Scientist: The target is the CRISPR-associated endoribonuclease Cas2 from Actinomycetota: MRTRYLLCYDVRDASRLRRTAKVAETWGYRLQYSIFICDLSAMERAWLERSLREVLDLGADYAVLVDLGPPGRSSAGRITWVSGSARLPAPGEATVV

The starting binder is a nanobody: DVQLVESGGGLVQPGGSLRLSCAYSGSLSRRSVVDWYRQAPGKERELVAGIIREAATGADSTNYADSVKGRFTISRDSAKNTVYLQMNSLKPEDTAVYYCNAANRRSIDSEEYWGQGTQVTVSS

Co-folded model of the target and the binder:
Amino acid sequence: MRTRYLLCYDVRDASRLRRTAKVAETWGYRLQYSIFICDLSAMERAWLERSLREVLDLGADYAVLVDLGPPGRSSAGRITWVSGSARLPAPGEATVV
Amino acid sequence: DVQLVESGGGLVQPGGSLRLSCAYSGSLSRRSVVDWYRQAPGKERELVAGIIREAATGADSTNYADSVKGRFTISRDSAKNTVYLQMNSLKPEDTAVYYCNAANRRSIDSEEYWGQGTQVTVSS
């Protein structure tokens, strides 16, 4: 059983920001530069947290997971785009085949 | 649509080995996680192992429940569209129906697929 989380981070160092984004891209769908939706089981959440701790500076960087409850299937569900599209274009975020 | 088919279950003595296969048809996103779950009689389904491709390196990353770490190995053969669970040093408590699960990590829509399961019985 998976729970939907909002992953938000604030990382000011360019290298750590890039590496954090890659960890987030592994696990989730990007909403904003530093905001992702991640559908995770308990083990997958622990796995993501470990991966984040390996790239973050725990004394300087911020990252949170916000529990959004069970995953929904709908682009019109709990996410409303006030501006932009349902998915932001991101540099290098395109799916690797 | 993605379809998952497990195989390789059976009866084995304690200390024995089995290799489970999860063959998938259709197109899984390369960002999908593939997990093995198991459910013993009278217990809740529990996650056993998972495999995901890292965005940074393109390489597989794996993780295991503590109860199977060191005994089970998850792997993927992308050419065969198959994920494997190699189970060594089997114990009676590993007796369960084993399920393959795949979930898409790239879509805001929740896309999750389950196999029908394969029985593993470890009995002396």

Where do they meet?

Colleague: Numbering each chain sequentially, the binder's CDR2 lies against the target's helical residues Lys22, Glu25, Thr26, Trp27 and Trp47, with framework contacts to Met43, Trp47 and Arg50. CDR3 reaches the target's Arg2 in a loop, and Arg4, Tyr29 and Asp39 in strands. All structures and binding outcomes here are computed, not measured.

Scientist: Is the I52V variant a stronger or weaker binder than the starting design?

Colleague: Neither, it is predicted to be about on par. This CDR2 valine packs against the target's Thr26, Trp27 and Trp47 just as isoleucine does, so the extra carbon seems dispensable. The starting design stays.

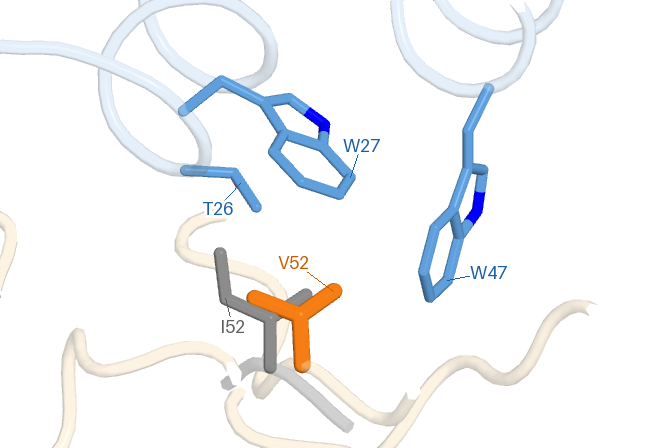
I52V beside the target's Thr26, Trp27 and Trp47, with the old side chain gray, the new one orange and target residues blue. Dashes in these pictures mark polar contacts in a single prediction; the text follows the consensus of the predictions, so the two can differ.

Scientist: Does A55R/N101S improve complementarity with the target?

Colleague: No, predicted binding worsens sharply. Ala55 in CDR2 ordinarily rests against the target's Lys22 and Glu25, its backbone hydrogen-bonding to Thr26, while Asn101 in CDR3 hydrogen-bonds to the target's Arg2. The variant has no reliable placement, and either mutation could be responsible.

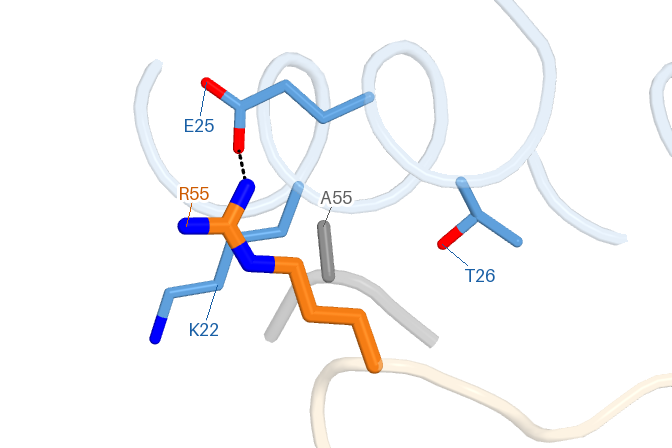
A55R with the target's Lys22, Glu25 and Thr26.

Scientist: What impact does N101W have on binding strength?

Colleague: Predicted strength drops steeply, leaving no trustworthy pose. Tryptophan is much larger and lacks the amide oxygen that can accept a hydrogen bond from the target's Arg2, so both size and chemistry may matter.

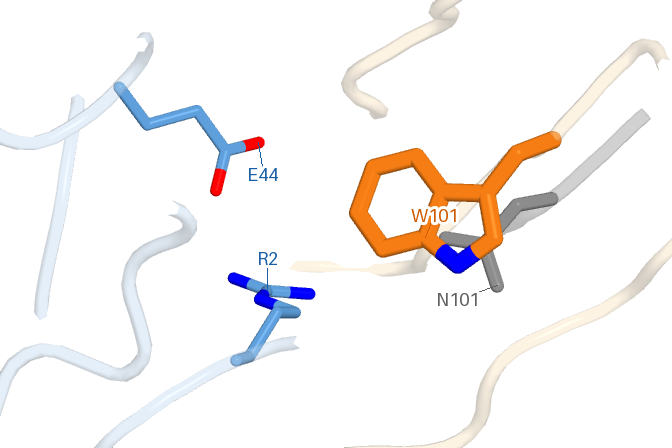
N101W with the target's Arg2 and Glu44.

Scientist: Would you rate E54I/A56P positive, negative or null for affinity?

Colleague: Strongly negative, most likely, by prediction. In CDR2, Glu54 only grazes the target's Thr26, and Ala56 leans on Lys22. The variant's position is uncertain. Proline might distort the loop, but the two effects can't be separated.

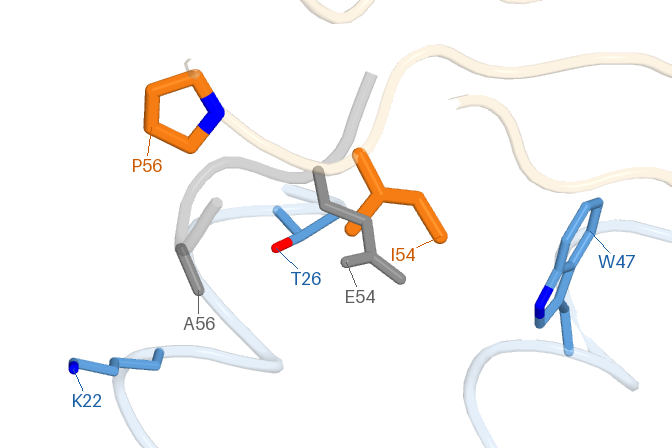
E54I/A56P with the target's Lys22, Thr26 and Trp47.

Scientist: What's the verdict on D109W?

Colleague: Unfavorable, with weaker predicted binding. Asp109 in CDR3 brushes the target's Arg4, Arg73, Ser74 and Ser75, whereas tryptophan packs against Ala76. The binder's Ser61 gains a hydrogen bond to the target's Trp47 and its Ile108 reaches Leu88, but its Asn63 loses a hydrogen bond to Arg50. Removing a negative charge near two arginines may also cost something.

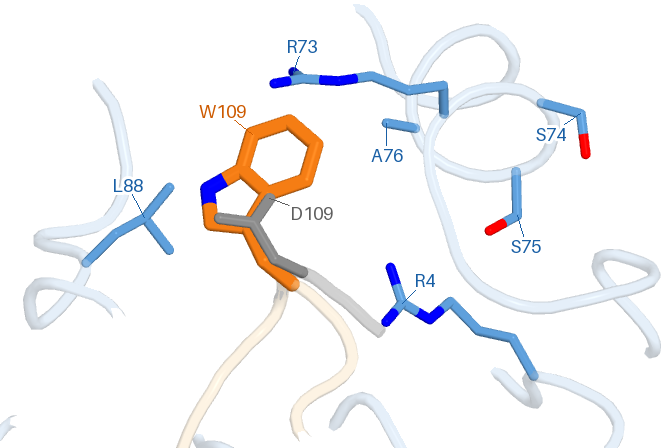
D109W with the target's Arg4, Arg73 and Ala76.

Scientist: True or false: R30Y/I108Y would outperform the best design so far.

Colleague: False, it is predicted to underperform. The binder's position 30 in CDR1 makes no lasting contact either way. In CDR3, Tyr108 keeps the backbone hydrogen bond to the target's Arg4 but trades isoleucine's packing on Tyr29 and Ile79 for Leu88. That may be a poor exchange, even with the binder's Ser61 bonding to Trp47.

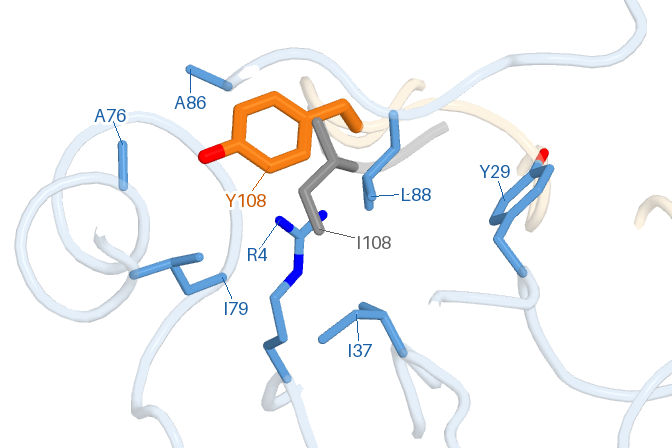
I108Y with the target's Arg4, Tyr29, Ile79 and Leu88.

Scientist: Is R30P/V33A/G50N stronger or weaker?

Colleague: Much weaker in the prediction, with no dependable pose. Beforehand, the binder's Val33 in CDR1 only skims the target's Arg2 and Glu44, and its Gly50 in CDR2 skims Trp47. Such light contacts don't explain the loss.

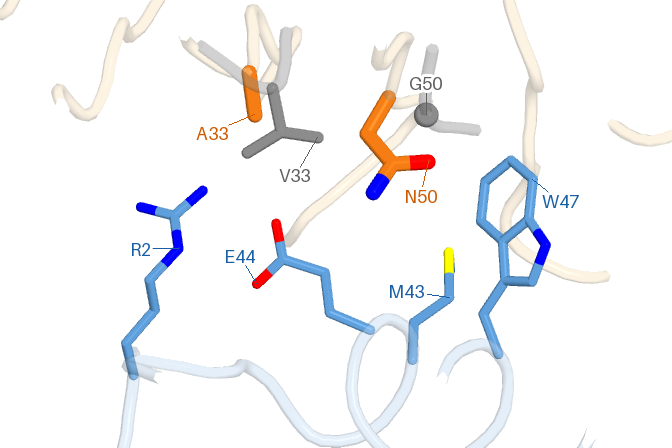
G50N and V33A with the target's Arg2, Glu44 and Trp47.

Scientist: Does I52L/A56K/D109Y improve the fit?

Colleague: No, computed binding is far worse, and no arrangement is convincing. Leucine changes the branching against the target's tryptophans, lysine puts a positive charge near its Lys22, and tyrosine removes a negative one near its arginines. Any could contribute.

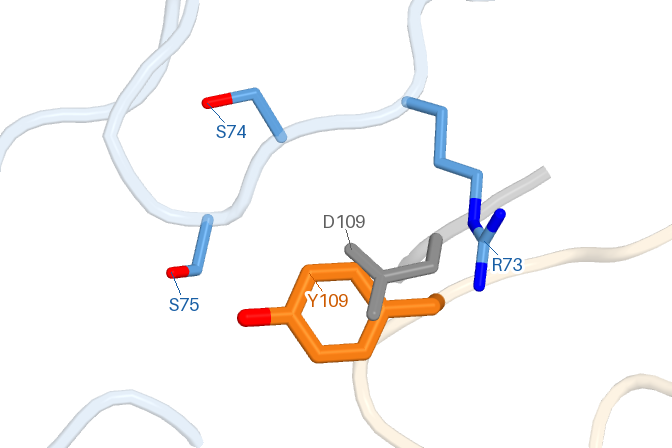
D109Y, laid onto the earlier design's pose, with the target's Arg73, Ser74 and Ser75.

Scientist: How does A55P/A103L affect binding strength?

Colleague: It falls heavily in the model, and the pose becomes unreliable. Proline alters the backbone that bonds to the target's Thr26, while leucine enlarges a CDR3 residue resting on its Arg2. This pair alone can't show which matters.

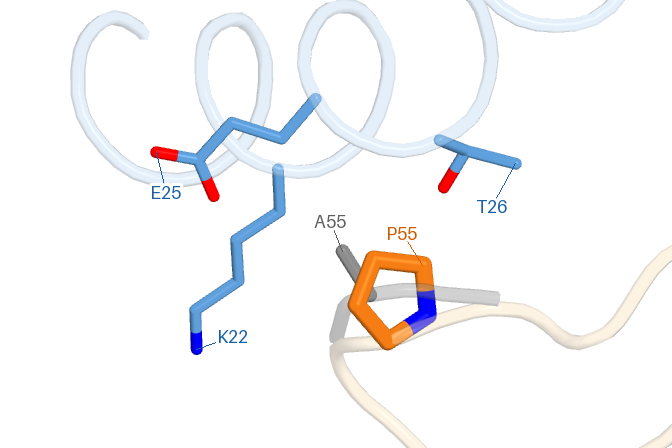
A55P with the target's Lys22, Glu25 and Thr26.

Scientist: Is R31Q positive, negative or null?

Colleague: Null for predicted affinity, most likely. Both side chains at this CDR1 position only graze the target's Glu25 and Thr26, so the charge apparently adds little. The starting design remains the best so far.

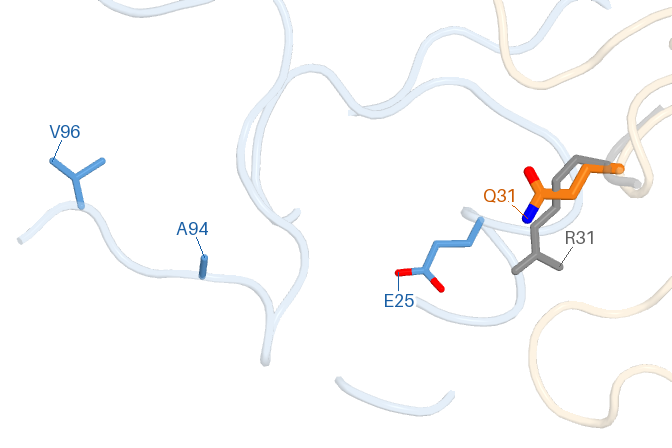
R31Q with the target's Glu25, Ala94 and Val96.

Scientist: And the verdict on A55P alone?

Colleague: Very unfavorable, with far weaker predicted binding and no credible pose. Proline has no backbone NH and restricts the loop's shape, which could undo the hydrogen bond to the target's Thr26. It suffices to account for the A55P/A103L result.

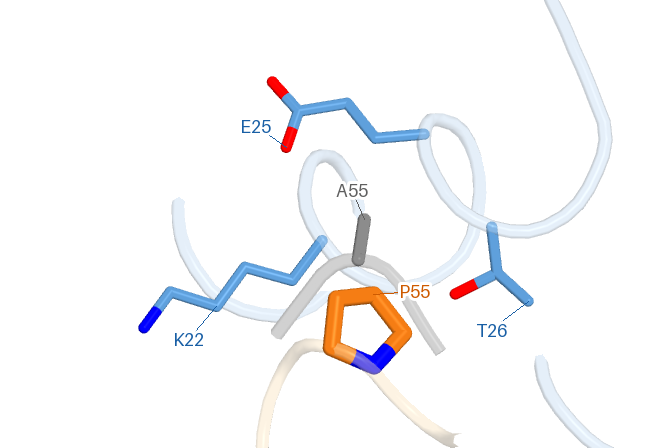
A55P with the target's Lys22, Glu25 and Thr26.

Scientist: True or false: R30G/R31K/G50R would beat the best design so far.

Colleague: False, it is predicted to fall far short, without a settled pose. None of the replaced residues makes firm contact. Both variants that replace the binder's Gly50 fare badly, hinting at little room near the target's Trp47, but both also change the binder's Arg30.

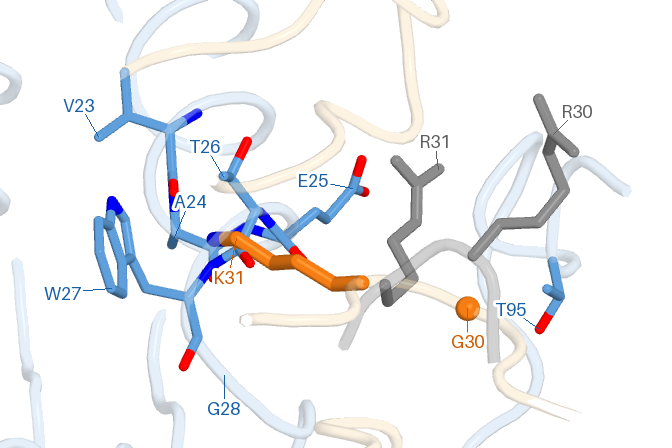
R31K and R30G, laid onto the earlier design's pose, with the target's Glu25, Thr26 and Gly28.

Scientist: Does N101Q/A103Q bind more strongly or more weakly?

Colleague: Far more weakly, by prediction, with no clear placement. Both original residues touch the target's Arg2. Glutamine keeps Asn101's amide but extends it by a carbon, so exact reach may matter, though A103Q clouds that inference.

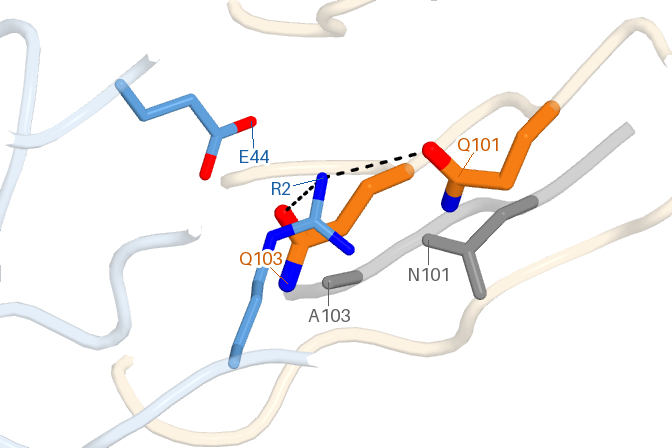
N101Q/A103Q with the target's Arg2 and Glu44.

Scientist: Does R31K/I51M/A103W improve complementarity?

Colleague: No, modelled binding worsens. Lys31 hydrogen-bonds to the backbone of the target's Gly28, Met51 in CDR2 grazes Trp47 as isoleucine does, and Trp103 extends from Arg2 to Asp39 and Pro71. However, the binder's Asn63 loses its bond to Arg50, and its Arg105 loses a salt bridge to Glu44. The large ring may be shifting the interface.

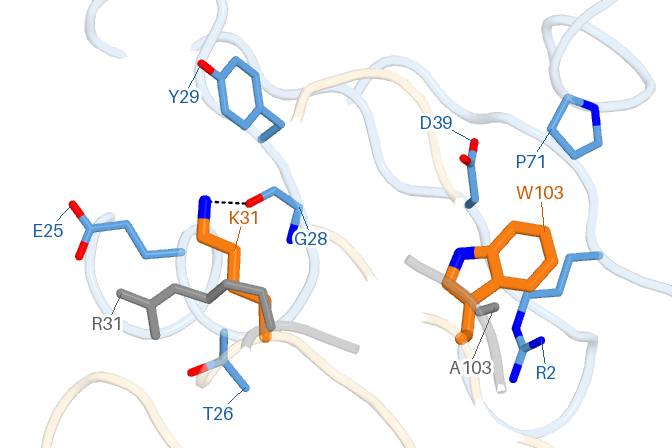
R31K and A103W with the target's Arg2, Gly28, Asp39 and Pro71.

Scientist: What is the impact of R31K/I52V/A103L?

Colleague: Predicted binding strength increases, making this the best design so far. Leu103 packs against the target's Asp39 as well as Arg2, Val52 preserves the existing contacts, and Lys31 now also brushes Gly28. The binder's Arg105 loses its salt bridge to Glu44. Leucine's added packing is a plausible cause, but no variant isolates it.

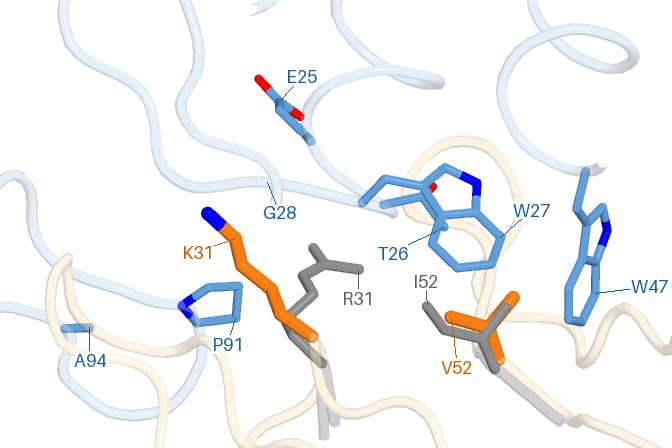
I52V and R31K with the target's Thr26, Trp27, Gly28 and Trp47.

Scientist: How would you rate N104D/R106E on top of that?

Colleague: Positive for predicted affinity, most likely, so both CDR3 mutations carry forward. Position 104 has no persistent contact before or after, and position 106 still grazes the target's Tyr29 but leaves Glu93. Contacts don't explain the gain, though a more negative loop might suit this arginine-rich target.

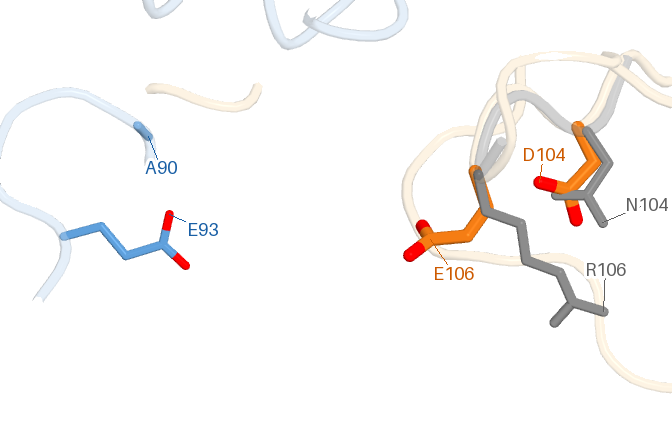
N104D/R106E with the target's Ala90 and Glu93.

Scientist: What's the verdict on V52A/A56Y/L103F?

Colleague: Unfavorable, with much weaker predicted binding than the best design so far. Ala52 keeps the target's two tryptophans but loses Thr26, and Tyr56 gives up Lys22, only skimming Glu25. Phe103 has the same partners as leucine, so the lost CDR2 packing is the likelier cause.

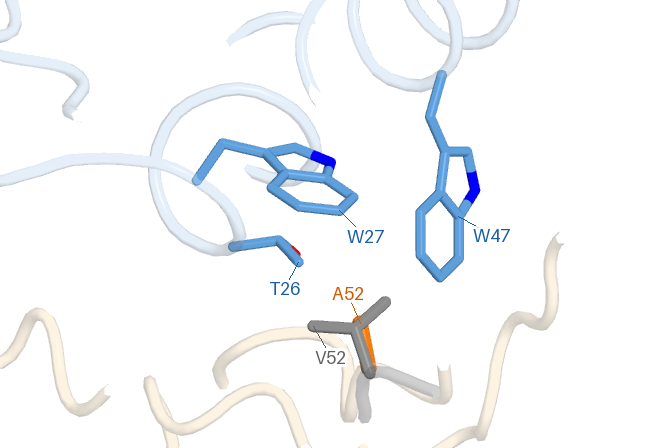
V52A with the target's Thr26, Trp27 and Trp47.

Scientist: True or false: R105F would outperform the best design so far.

Colleague: True, it is predicted to, and it takes over. Arg105 in CDR3 hydrogen-bonds to the backbone of the target's Trp27 and Asp39, and its Glu44 salt bridge is back at this stage, but it sits near the like-charged Arg2. Phenylalanine gives up those bonds and packs against Thr26, Trp27 and Gly28, while the binder's Lys31 gains a bond to Glu25's backbone. Broader packing and less repulsion probably outweigh the losses.

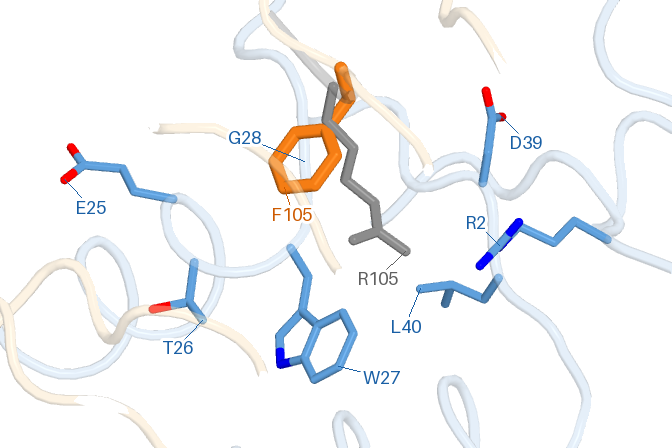
R105F with the target's Arg2, Thr26, Trp27, Gly28 and Asp39.

Scientist: Is A55W/N101I stronger or weaker than that?

Colleague: Far weaker in the prediction, with no reliable pose. Tryptophan may crowd the target's helix around Lys22 and Glu25, and isoleucine's side chain cannot hydrogen-bond to its Arg2. Either could be enough.

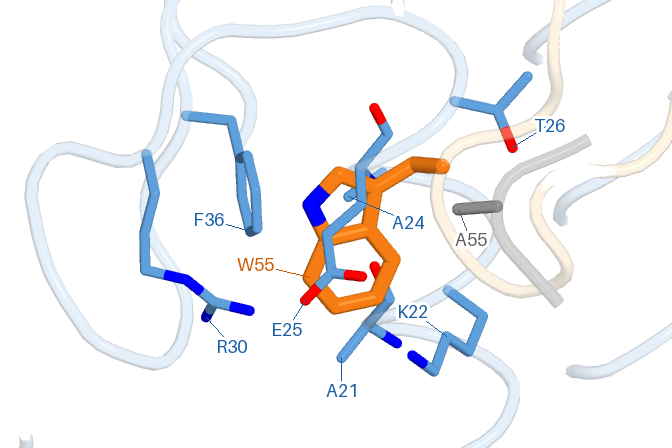
A55W, laid onto the earlier design's pose, with the target's Lys22, Glu25 and Thr26.

Scientist: Which design is best overall?

Colleague: The one carrying R31K/I52V/A103L/N104D/R105F/R106E, which is predicted to bind far better than the start, with a confidently modelled interface: DVQLVESGGGLVQPGGSLRLSCAYSGSLSRKSVVDWYRQAPGKERELVAGIVREAATGADSTNYADSVKGRFTISRDSAKNTVYLQMNSLKPEDTAVYYCNALDFESIDSEEYWGQGTQVTVSS

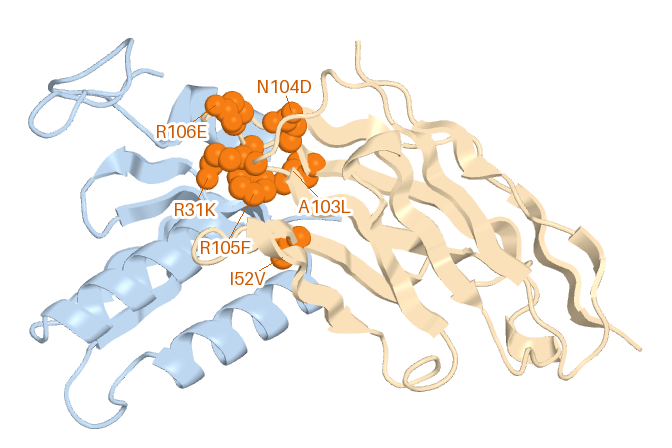
The final complex, with the target pale blue, the binder pale orange and the changed side chains as orange spheres.

Scientist: So what does this target want from a binder?

Colleague: The predictions favor compact CDR2 residues along the target's helix: alanines at binder positions 55 and 56, and valine or isoleucine at 52 against Thr26, Trp27 and Trp47. Phenylalanine at 105 covers more of that patch, with Lys31 bonding to the backbone nearby.

Around the target's Arg2, they favor Asn101 as a hydrogen-bond partner and a medium-sized nonpolar Leu103, alongside salt bridges from the binder's Asp35 and Glu112, which no variant changes. The binder's Ile108 holds the target's Arg4, Tyr29 and Ile79, while its framework Leu47 meets Met43 and its Asn63 meets Trp47 and Arg50. Acidic residues at 104 and 106 are favored as a pair.

The clearest things to avoid are proline at 55 and tryptophan at 101 or 109, each predicted to weaken binding alone. Replacing Gly50, enlarging 55 or 56, shrinking 52 to alanine, or putting aromatics at 103 or 108 also looks risky, though that evidence comes only from combined mutations.